Engineer: The target is ribosome-binding factor A from Chloroflexota: MTWRMERVNSTLRQEISSIILTVLKDPKLASIVSVIDVDTTKDLRSAKVYVSIYGDTNTKRSTVKALNNASGFISKNISKKLKIKTTPALKFRVDNSISDGSLLTQKISQIVTGNDYEENRT

The starting antibody Fv, numbered sequentially along each chain, is: VH: QVQLVQSGAEVKKPGASVKVSCKASGYTSIHTKINWMRQAPGQGLEWMGWIKPKNGTTTYADKFQGRVTFTLDTSISTAYMELSRLRSDDTAVYYCARANPSLFDALLYWGQGTLVTVSS VL: DVVMTQSPLSLPVTLGQPASISCRSSQSLLASFGKNLLHWYLQKPGQSPQLLIYLASNRFSGVPDRFSGSGSGTDFTLKISRVEAEDVGVYYCMQTFDPLRTFGQGTKLEIK

Computed backbone of the complex, before any changes:
Amino acid sequence: MTWRMERVNSTLRQEISSIILTVLKDPKLASIVSVIDVDTTKDLRSAKVYVSIYGDTNTKRSTVKALNNASGFISKNISKKLKIKTTPALKFRVDNSISDGSLLTQKISQIVTGNDYEENRT
Amino acid sequence: QVQLVQSGAEVKKPGASVKVSCKASGYTSIHTKINWMRQAPGQGLEWMGWIKPKNGTTTYADKFQGRVTFTLDTSISTAYMELSRLRSDDTAVYYCARANPSLFDALLYWGQGTLVTVSS
Amino acid sequence: DVVMTQSPLSLPVTLGQPASISCRSSQSLLASFGKNLLHWYLQKPGQSPQLLIYLASNRFSGVPDRFSGSGSGTDFTLKISRVEAEDVGVYYCMQTFDPLRTFGQGTKLEIK
């Protein structure tokens, strides 16, 4: 069933969020990073981890780099906590997705690559 | 700021199909799940499923599996819900809502609702 | 599926008095990062639902402070410290712990 992969993605999203908030306790990571999506391959060997990062372009770039440098540590903590032999290799990416459309296309061109217009901005 | 505008009310006969549209205005992320709910007159909210814009992946509630199809047209930022083989107990207001990943998929923005009436 | 059970289903309240609505889930909604994936909505007459409380206890922006959420695991409560006329409507809890989302049955709050 396709929802079994969604449960895997949900579990990883929760565990990665937990590690960022509690284990990595880096002021740059814990206060500014939200895990918004996890996309795991069917063979369970790799997972793309999409994150929302509060801050300017430099902060987003350095934070993603730090998360990718820590990806092995994060994966190892997941393996220990879930008592599994292997965890997917994690690759962190900034959520810079866009919705295609004529009005949004003009706006997003000005943003370049970031997700500066997050829905949860007030 | 996100707004969701749904297509207008529809009257259908039993056995027909209905296709409700949900157009997002403002910025939307392809990782944000678009959820569909319905509410029969005098009844509670019932979750029908969601679609993820990134890859078109869908999850349907068991009750609707086989009768409902979610689709997207990303070029016009519009999601669609099609419900087939309508019967009188499908009479309801149908809502789309956008999950907010930063609020762990709480449904923050809702469409205005579309009344679908199924009567002979 | 995760079954969400609200009580009461009908809640007549005198203006200015407190109100309390219970939501119970068939399984724990406590995520491994320490937050409960349970949200509260209000549907005012003739309107779409609107978010009141997310993650069990956090008021969404613009929601009056007379609304509060509490609880953990399987038992959750929404409280209104002093009911006002504008609070009339149907209150729903909803879980996002499971990919298959579910709502409670709703609690209709009315002024008596």
């Amino acid at each position: 069933m396709t929802w079994r992969m969604e449960r895997v993605n949900s579990t990883l999203r929760q565990e990665i969020s937990s590690i960022i908030l509690t284990v990595l306790k880096d002021p740059k990571l814990a206060s500014i990073v939200s895990v918004i999506d996890v996309d795991t391959t069917k063979d369970l060997r790799s997972a793309k981890v999409y994150v929302s990062i509060y801050g300017d372009t430099n902060t987003k770039r350095s934070t993603v780099k730090a998360l990718n440098n820590a990806s092995g540590f994060i994966s190892k903590n997941i393996s220990k906590k879930l008592k599994i032999k292997t965890t997917p290799a994690l690759k962190f990416r900034v959520d810079n997705s866009i919705s295609d459309g004529s009005l949004l296309t003009q706006k997003i061109s000005q943003i370049v690559t970031g997700n500066d217009y997050e829905e949860n901005r007030t | 700021q996100v707004q969701l505008v749904q297509s207008g009310a529809e009257v259908k006969k039993p056995g027909a199909s209905v296709k409700v549209s949900c157009k997002a205005s403002g910025y939307t992320s392809i990782h944000t799940k678009i959820n569909w709910m319905r509410q029969a007159p005098g009844q509670g909210l019932e979750w029908m499923g969601w679609i993820k814009p990134k890859n078109g992946t869908t999850t349907y509630a068991d009750k609707f599996q086989g009768r409902v199809t979610f689709t997207l047209d990303t070029s016009i930022s519009t999601a669609y819900m099609e419900l087939s083989r309508l019967r009188s107990d499908d009479t309801a207001v149908y809502y789309c809502a956008r999950a907010n990943p930063s609020l762990f998929d709480a449904l923050l923005y809702w469409g205005q609702g579309t009344l679908v009436t199924v009567s002979s | 599926d995760v079954v969400m059970t609200q009580s009461p289903l009908s809640l007549p309240v005198t203006l200015g008095q407190p109100a309390s609505i219970s939501c119970r889930s068939s399984q724990s909604l406590l995520a491994s990062f320490g937050k409960n994936l349970l949200h509260w909505y209000l549907q005012k007459p003739g309107q779409s639902p609107q978010l009141l409380i997310y993650l069990a206890s956090n008021r969404f922006s613009g929601v009056p402070d007379r609304f509060s959420g509490s609880g953990s695991g399987t038992d959750f409560t929404l409280k209104i410290s002093r009911v006002e006329a504008e609070d009339v409507g149907v209150y729903y809890c909803m879980q996002t712990f499971d990919p298959l989302r579910t709502f409670g049955q709703g609690t209709k709050l009315e002024i008596k």

Analyst: Every structure and every effect on binding discussed here is predicted by computation, not measured.

Engineer: What does light F33N do to the starting design?

Analyst: The mutant is expected to bind about as well, so the start remains the running best. In CDR-L1, the phenylalanine lies against target Q14, S17 and S18. The smaller asparagine gives up Q14 but keeps the serines as the pose shifts, which suggests that this polar stretch of helix does not require an aromatic ring.

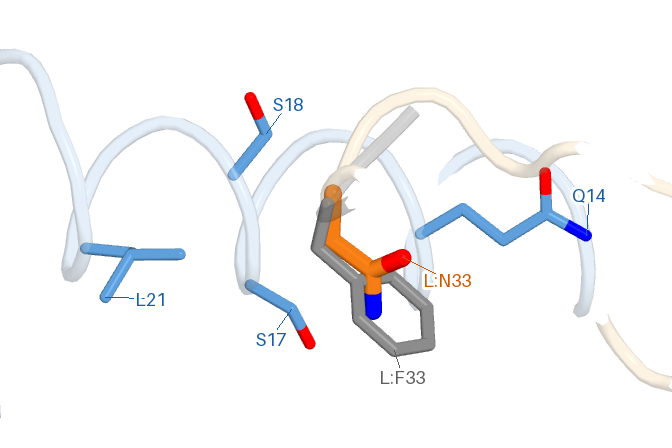
Light F33N is shown with the old side chain in gray, the new one in orange, and target Q14, S17, S18 and L21 in blue. Dashes in these pictures mark polar contacts in a single prediction; the text counts only contacts that most of the models share.

Engineer: What about heavy K54F with light F97W?

Analyst: That is expected to be a stronger binder and becomes the running best. Heavy K54, in CDR-H2, forms a salt bridge with target D39 and a hydrogen bond to target Y50; phenylalanine trades these bonds for packing against both residues. In CDR-L3, light F97 only grazes target S10 and Q14, while W97 hydrogen-bonds to S10 through its backbone. The pose moves, and heavy K52 gains a salt bridge to target E6. This mutant alone cannot say which change matters.

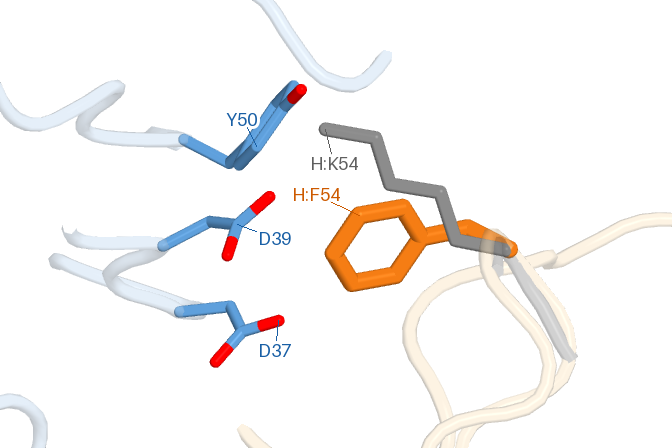
Heavy K54F appears with target D37, D39 and Y50, the old binder laid onto the new pose.

Engineer: And heavy W50N together with heavy F104Q?

Analyst: A weaker binder is expected, so neither is kept. Heavy W50 in CDR-H2 rests against target E6, and heavy F104 in CDR-H3 against target R13. Asparagine loses the former contact and glutamine hardly keeps the latter. Heavy K33 exchanges an unfavorable approach to target R13 for a salt bridge with E6, but that apparently cannot replace the aromatic packing.

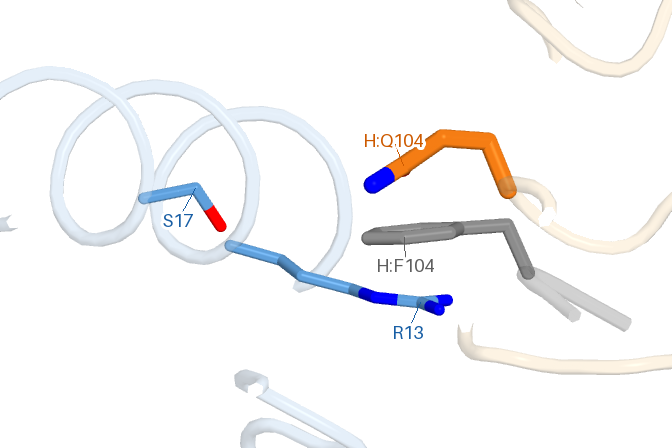
Heavy F104Q is drawn beside target R13 and S17.

Engineer: How does heavy S102L fare?

Analyst: It is expected to make a stronger binder and is carried forward. This CDR-H3 serine merely brushes target S34, I36 and I98, whereas leucine settles against I98 in an adjusted pose. A larger nonpolar side chain probably suits the nearby isoleucines better than a short hydroxyl-bearing one.

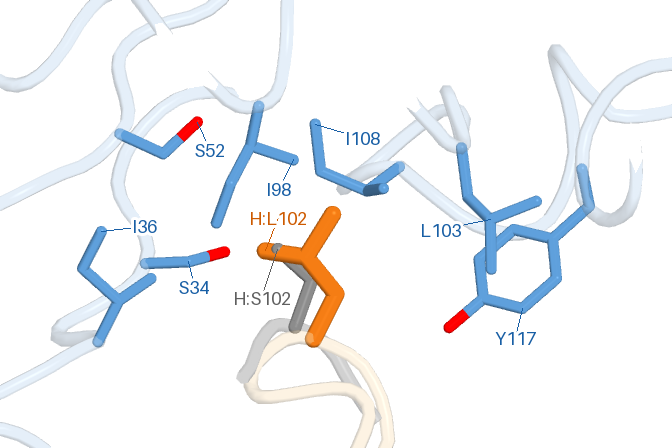
Heavy S102L is shown among target S34, I36, S52, I98, L103, I108 and Y117.

Engineer: What happens with heavy K52G and heavy N55G?

Analyst: The pair is expected to give a weaker binder and is dropped. Heavy K52 forms salt bridges with target E6 and D37, while heavy N55 lightly meets target D39. Neither glycine holds a contact, and heavy H31 loses its hydrogen bond to target D37. Lost charge pairing is a likely cause, though the glycines may also loosen CDR-H2.

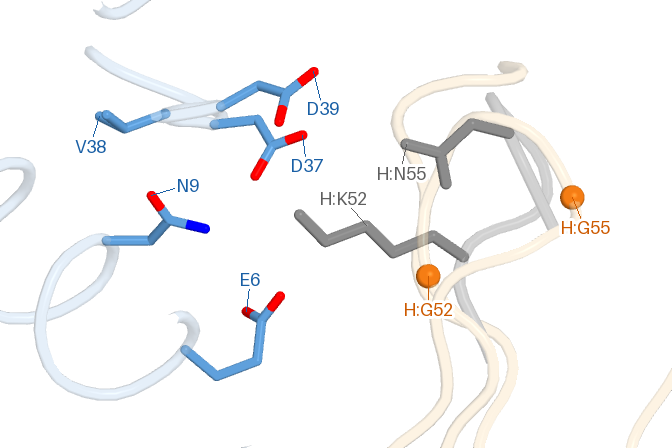
Heavy K52G and N55G appear with target E6, N9, D37, V38 and D39.

Engineer: What comes of light L100P?

Analyst: This mutant is expected to be a weaker binder than the running best. Both residues contact target W3, and the shifted pose even adds contacts, including heavy W47 with target W3 and a salt bridge from light D1 to target R7. The contacts do not explain the result; proline might constrain CDR-L3 unfavorably.

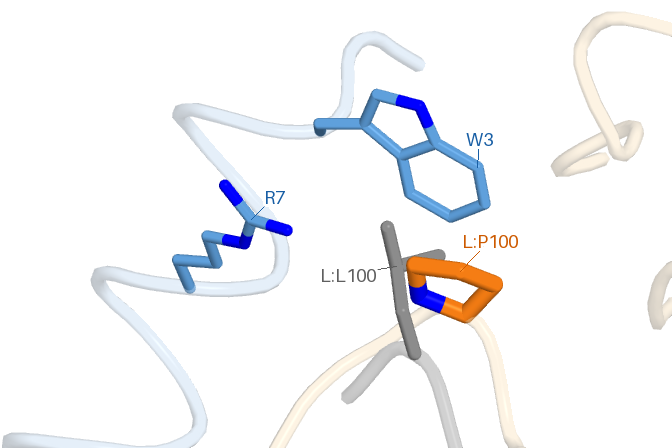
Light L100P is drawn with target W3 and R7.

Engineer: How about heavy Y27H plus heavy L108M?

Analyst: Predicted binding is essentially unchanged, and neither is kept. In the running best, heavy Y27 in CDR-H1 only skims target G101, and histidine has no lasting contact. In CDR-H3, methionine reaches target L103 where leucine has no stable partner. The effects could be small or could cancel.

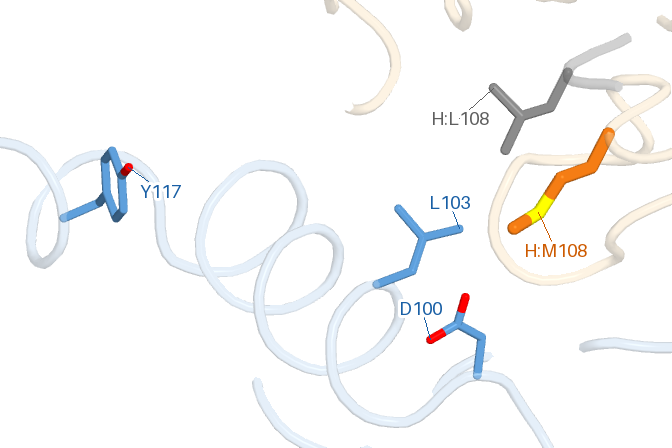
Heavy L108M is shown near target D100, L103 and Y117.

Engineer: What if light F33N is combined with light W97L?

Analyst: Then the expectation is a weaker binder, and the running best stands. Light N33 now has only glancing contact with target Q14, S17, S18 and L21, in place of the ring's firm packing. Light L97 retains the backbone hydrogen bond to target S10. Since F33N alone is neutral in the starting design, the cost may come from the leucine, the combination or the altered background.

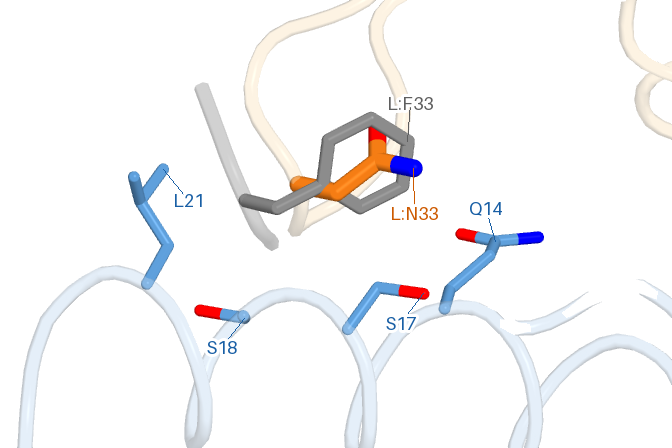
Light F33N appears beside target Q14, S17, S18 and L21.

Engineer: And light W97F on its own?

Analyst: It is expected to be a comparable binder, so W97 stays. Phenylalanine keeps the hydrogen bond to target S10, which uses the binder's backbone. Because this undoes the earlier light F97W at no clear cost, heavy K54F probably accounts for that pair's gain, perhaps by laying a ring against target Y50.

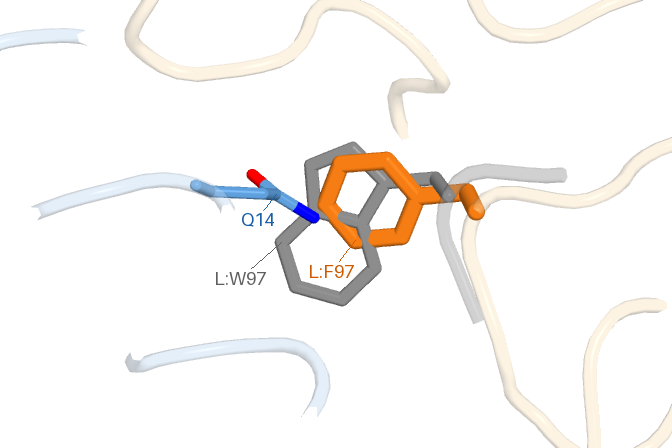
Light W97F is drawn with target Q14.

Engineer: What do heavy L103V and light F33H do together?

Analyst: Expected binding stays about level, and neither is adopted. The shorter valine in CDR-H3 loses the leucine's contact with target Y117. Histidine, a flat ring like phenylalanine, still covers target Q14, S17 and S18. Nearby, light S32 swaps its hydrogen bond to the backbone of target Q14 for simple packing.

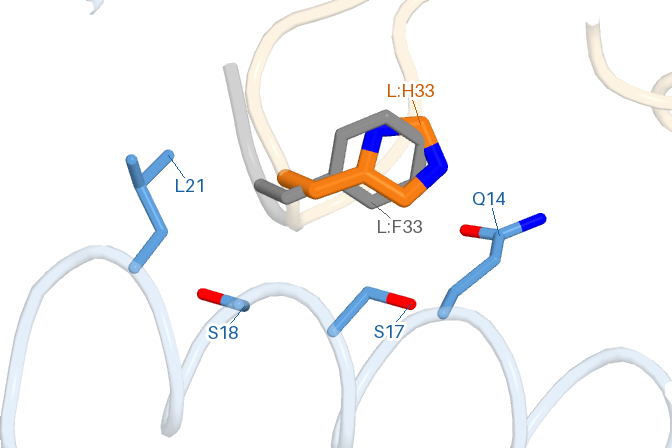
Light F33H is shown with target Q14, S17, S18 and L21.

Engineer: What about light F33Y?

Analyst: Tyrosine is expected to make a weaker binder and is set aside. It retains target S17 and S18 but loses Q14, and the backbone of light S32 loses its hydrogen bond to S18. Asparagine also gives up Q14 in the starting design without penalty, so the likelier problem is that the added hydroxyl displaces the loop.

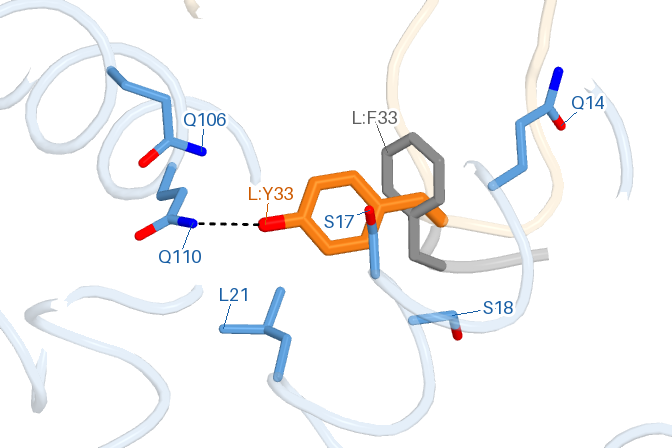
Light F33Y appears with target Q14, S17, S18, L21, Q106 and Q110.

Engineer: How does heavy L102N compare?

Analyst: It is expected to be a weaker binder, so leucine remains. Close contact with target I98 gives way to faint contact with target S34, I36, S52 and I98. A new backbone hydrogen bond from heavy I30 to target S97 does not compensate. With serine and asparagine both behind leucine, this position seems to favor nonpolar bulk.

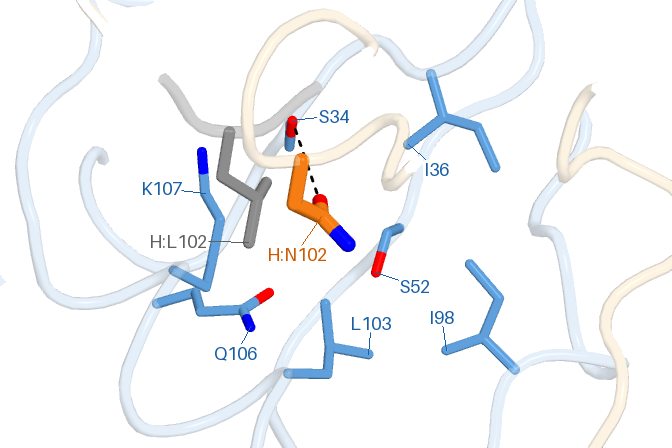
Heavy L102N is drawn among target S34, I36, S52, I98, L103, Q106 and K107.

Engineer: And heavy F104W?

Analyst: A stronger binder is expected, and it becomes the running best. Phenylalanine lies against target R13 alone, while tryptophan spans R13, Q14 and S17 in a shifted pose. Aromatic faces pair well with arginine, and the broader ring plausibly helps by covering more of the helix. That also fits the setback in the mutant containing heavy F104Q.

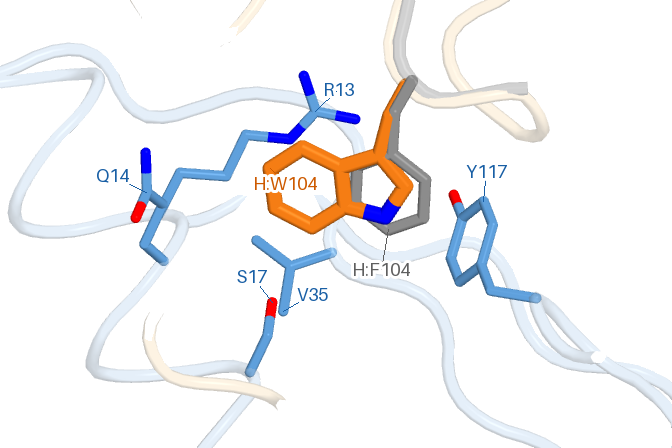
Heavy F104W is shown with target R13, Q14, S17, V35 and Y117.

Engineer: What does light Y54T do?

Analyst: It is expected to bind much like the running best, which keeps its tyrosine. This framework residue hydrogen-bonds to target Q110, and threonine makes no persistent contact. As the pose moves, light K35 bonds to the backbone of Q110, possibly offsetting the loss.

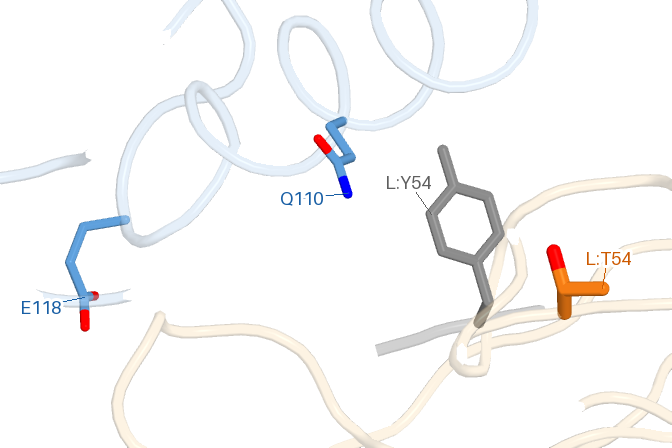
Light Y54T appears near target Q110 and E118.

Engineer: What about heavy G26N with heavy Y109W?

Analyst: The mutant is expected to be neither a stronger nor a weaker binder and is not retained. Heavy position 26 in CDR-H1 has no stable target contact either way. In CDR-H3, the tyrosine's hydrogen bond to target S102 is replaced by tryptophan packing against target L103. Heavy I30 also gains a backbone hydrogen bond to target S97, and the overall trade looks even.

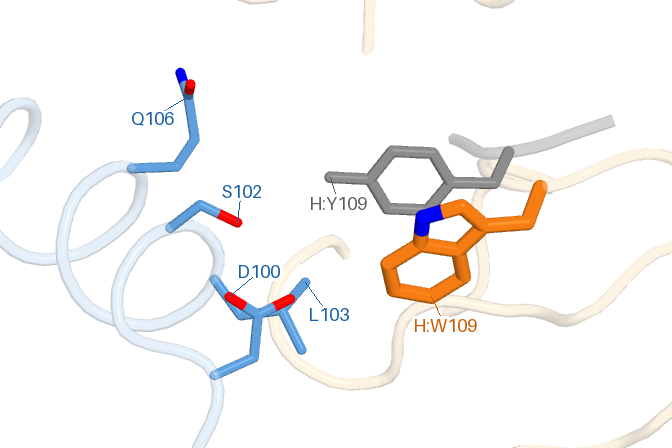
Heavy Y109W is drawn with target D100, S102, L103 and Q106.

Engineer: How does light F33T fare?

Analyst: A similar binder is expected, so F33 stays. Threonine holds target S17 and S18 but lets go of Q14, while light S32 rests against Q14 instead of bonding to that residue's backbone. As with asparagine alone, a small polar side chain appears sufficient.

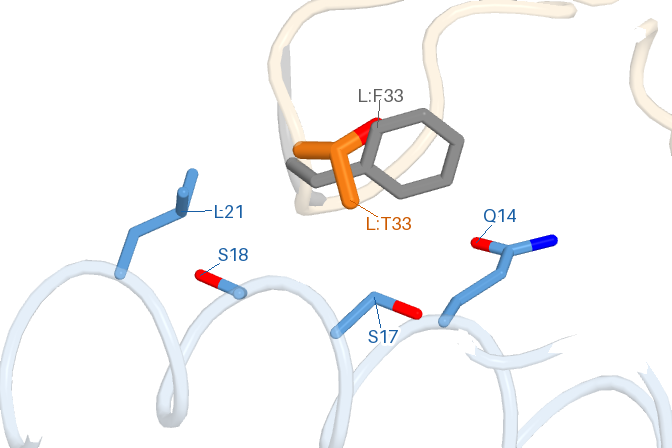
Light F33T is shown beside target Q14, S17, S18 and L21.

Engineer: And light S32K with light P99Q?

Analyst: Together they are expected to yield a weaker binder, and both are dropped. Lysine keeps the hydrogen bonds made by the backbone of light S32, but loses those from its hydroxyl to target E15 and the Q14 backbone. It forms no salt bridge with E15 despite the opposite charge. Light P99 sits against target E6, R7 and S10; glutamine loses S10 but bonds to the backbone of target W3 and R7. Losing either the serine's bonds or the proline's rigidity could be responsible.

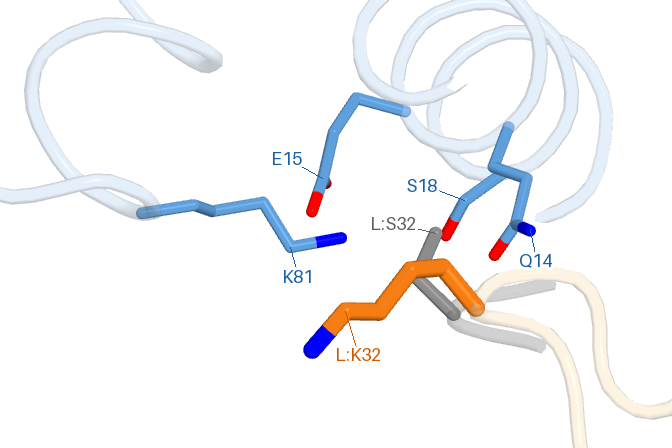
Light S32K appears with target Q14, E15, S18 and K81.

Engineer: Which design comes out best overall?

Analyst: The one carrying heavy K54F, S102L and F104W with light F97W, which is expected to be a far stronger binder than the start. Its sequence is: VH: QVQLVQSGAEVKKPGASVKVSCKASGYTSIHTKINWMRQAPGQGLEWMGWIKPFNGTTTYADKFQGRVTFTLDTSISTAYMELSRLRSDDTAVYYCARANPLLWDALLYWGQGTLVTVSS VL: DVVMTQSPLSLPVTLGQPASISCRSSQSLLASFGKNLLHWYLQKPGQSPQLLIYLASNRFSGVPDRFSGSGSGTDFTLKISRVEAEDVGVYYCMQTWDPLRTFGQGTKLEIK

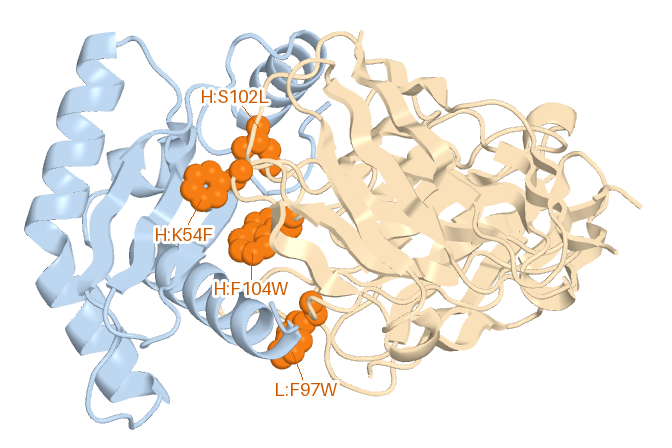
The final complex shows the target in pale blue and the binder in pale orange, with side chains that differ from the start as orange spheres.

Engineer: So what does this target want from a binder?

Analyst: The predictions favor aromatic and nonpolar packing from the heavy chain, within a confidently modelled final interface. That means a broad ring at heavy 104 over target R13, Q14 and S17, and probably phenylalanine at heavy 54 against target Y50. Heavy 102 favors leucine, which meets target I98 when introduced and target Y117 in the final model.

Charge pairs accompany this packing: heavy K52 with target E6 and D37, heavy D105 with target R13, and light D98 with target R7, although neither binder aspartate is varied. Heavy H31 hydrogen-bonds to target D37, and light S32 to target Q14 and E15. Light 97 accepts phenylalanine or tryptophan, and light 33 can tolerate smaller polar residues.

The predictions disfavor small polar residues at heavy 102, tyrosine at light 33 and proline at light 100. From paired changes only, they also argue against removing the rings at heavy 50 and 104, placing glycines at heavy 52 and 55, combining light F33N with W97L, or combining light S32K with P99Q.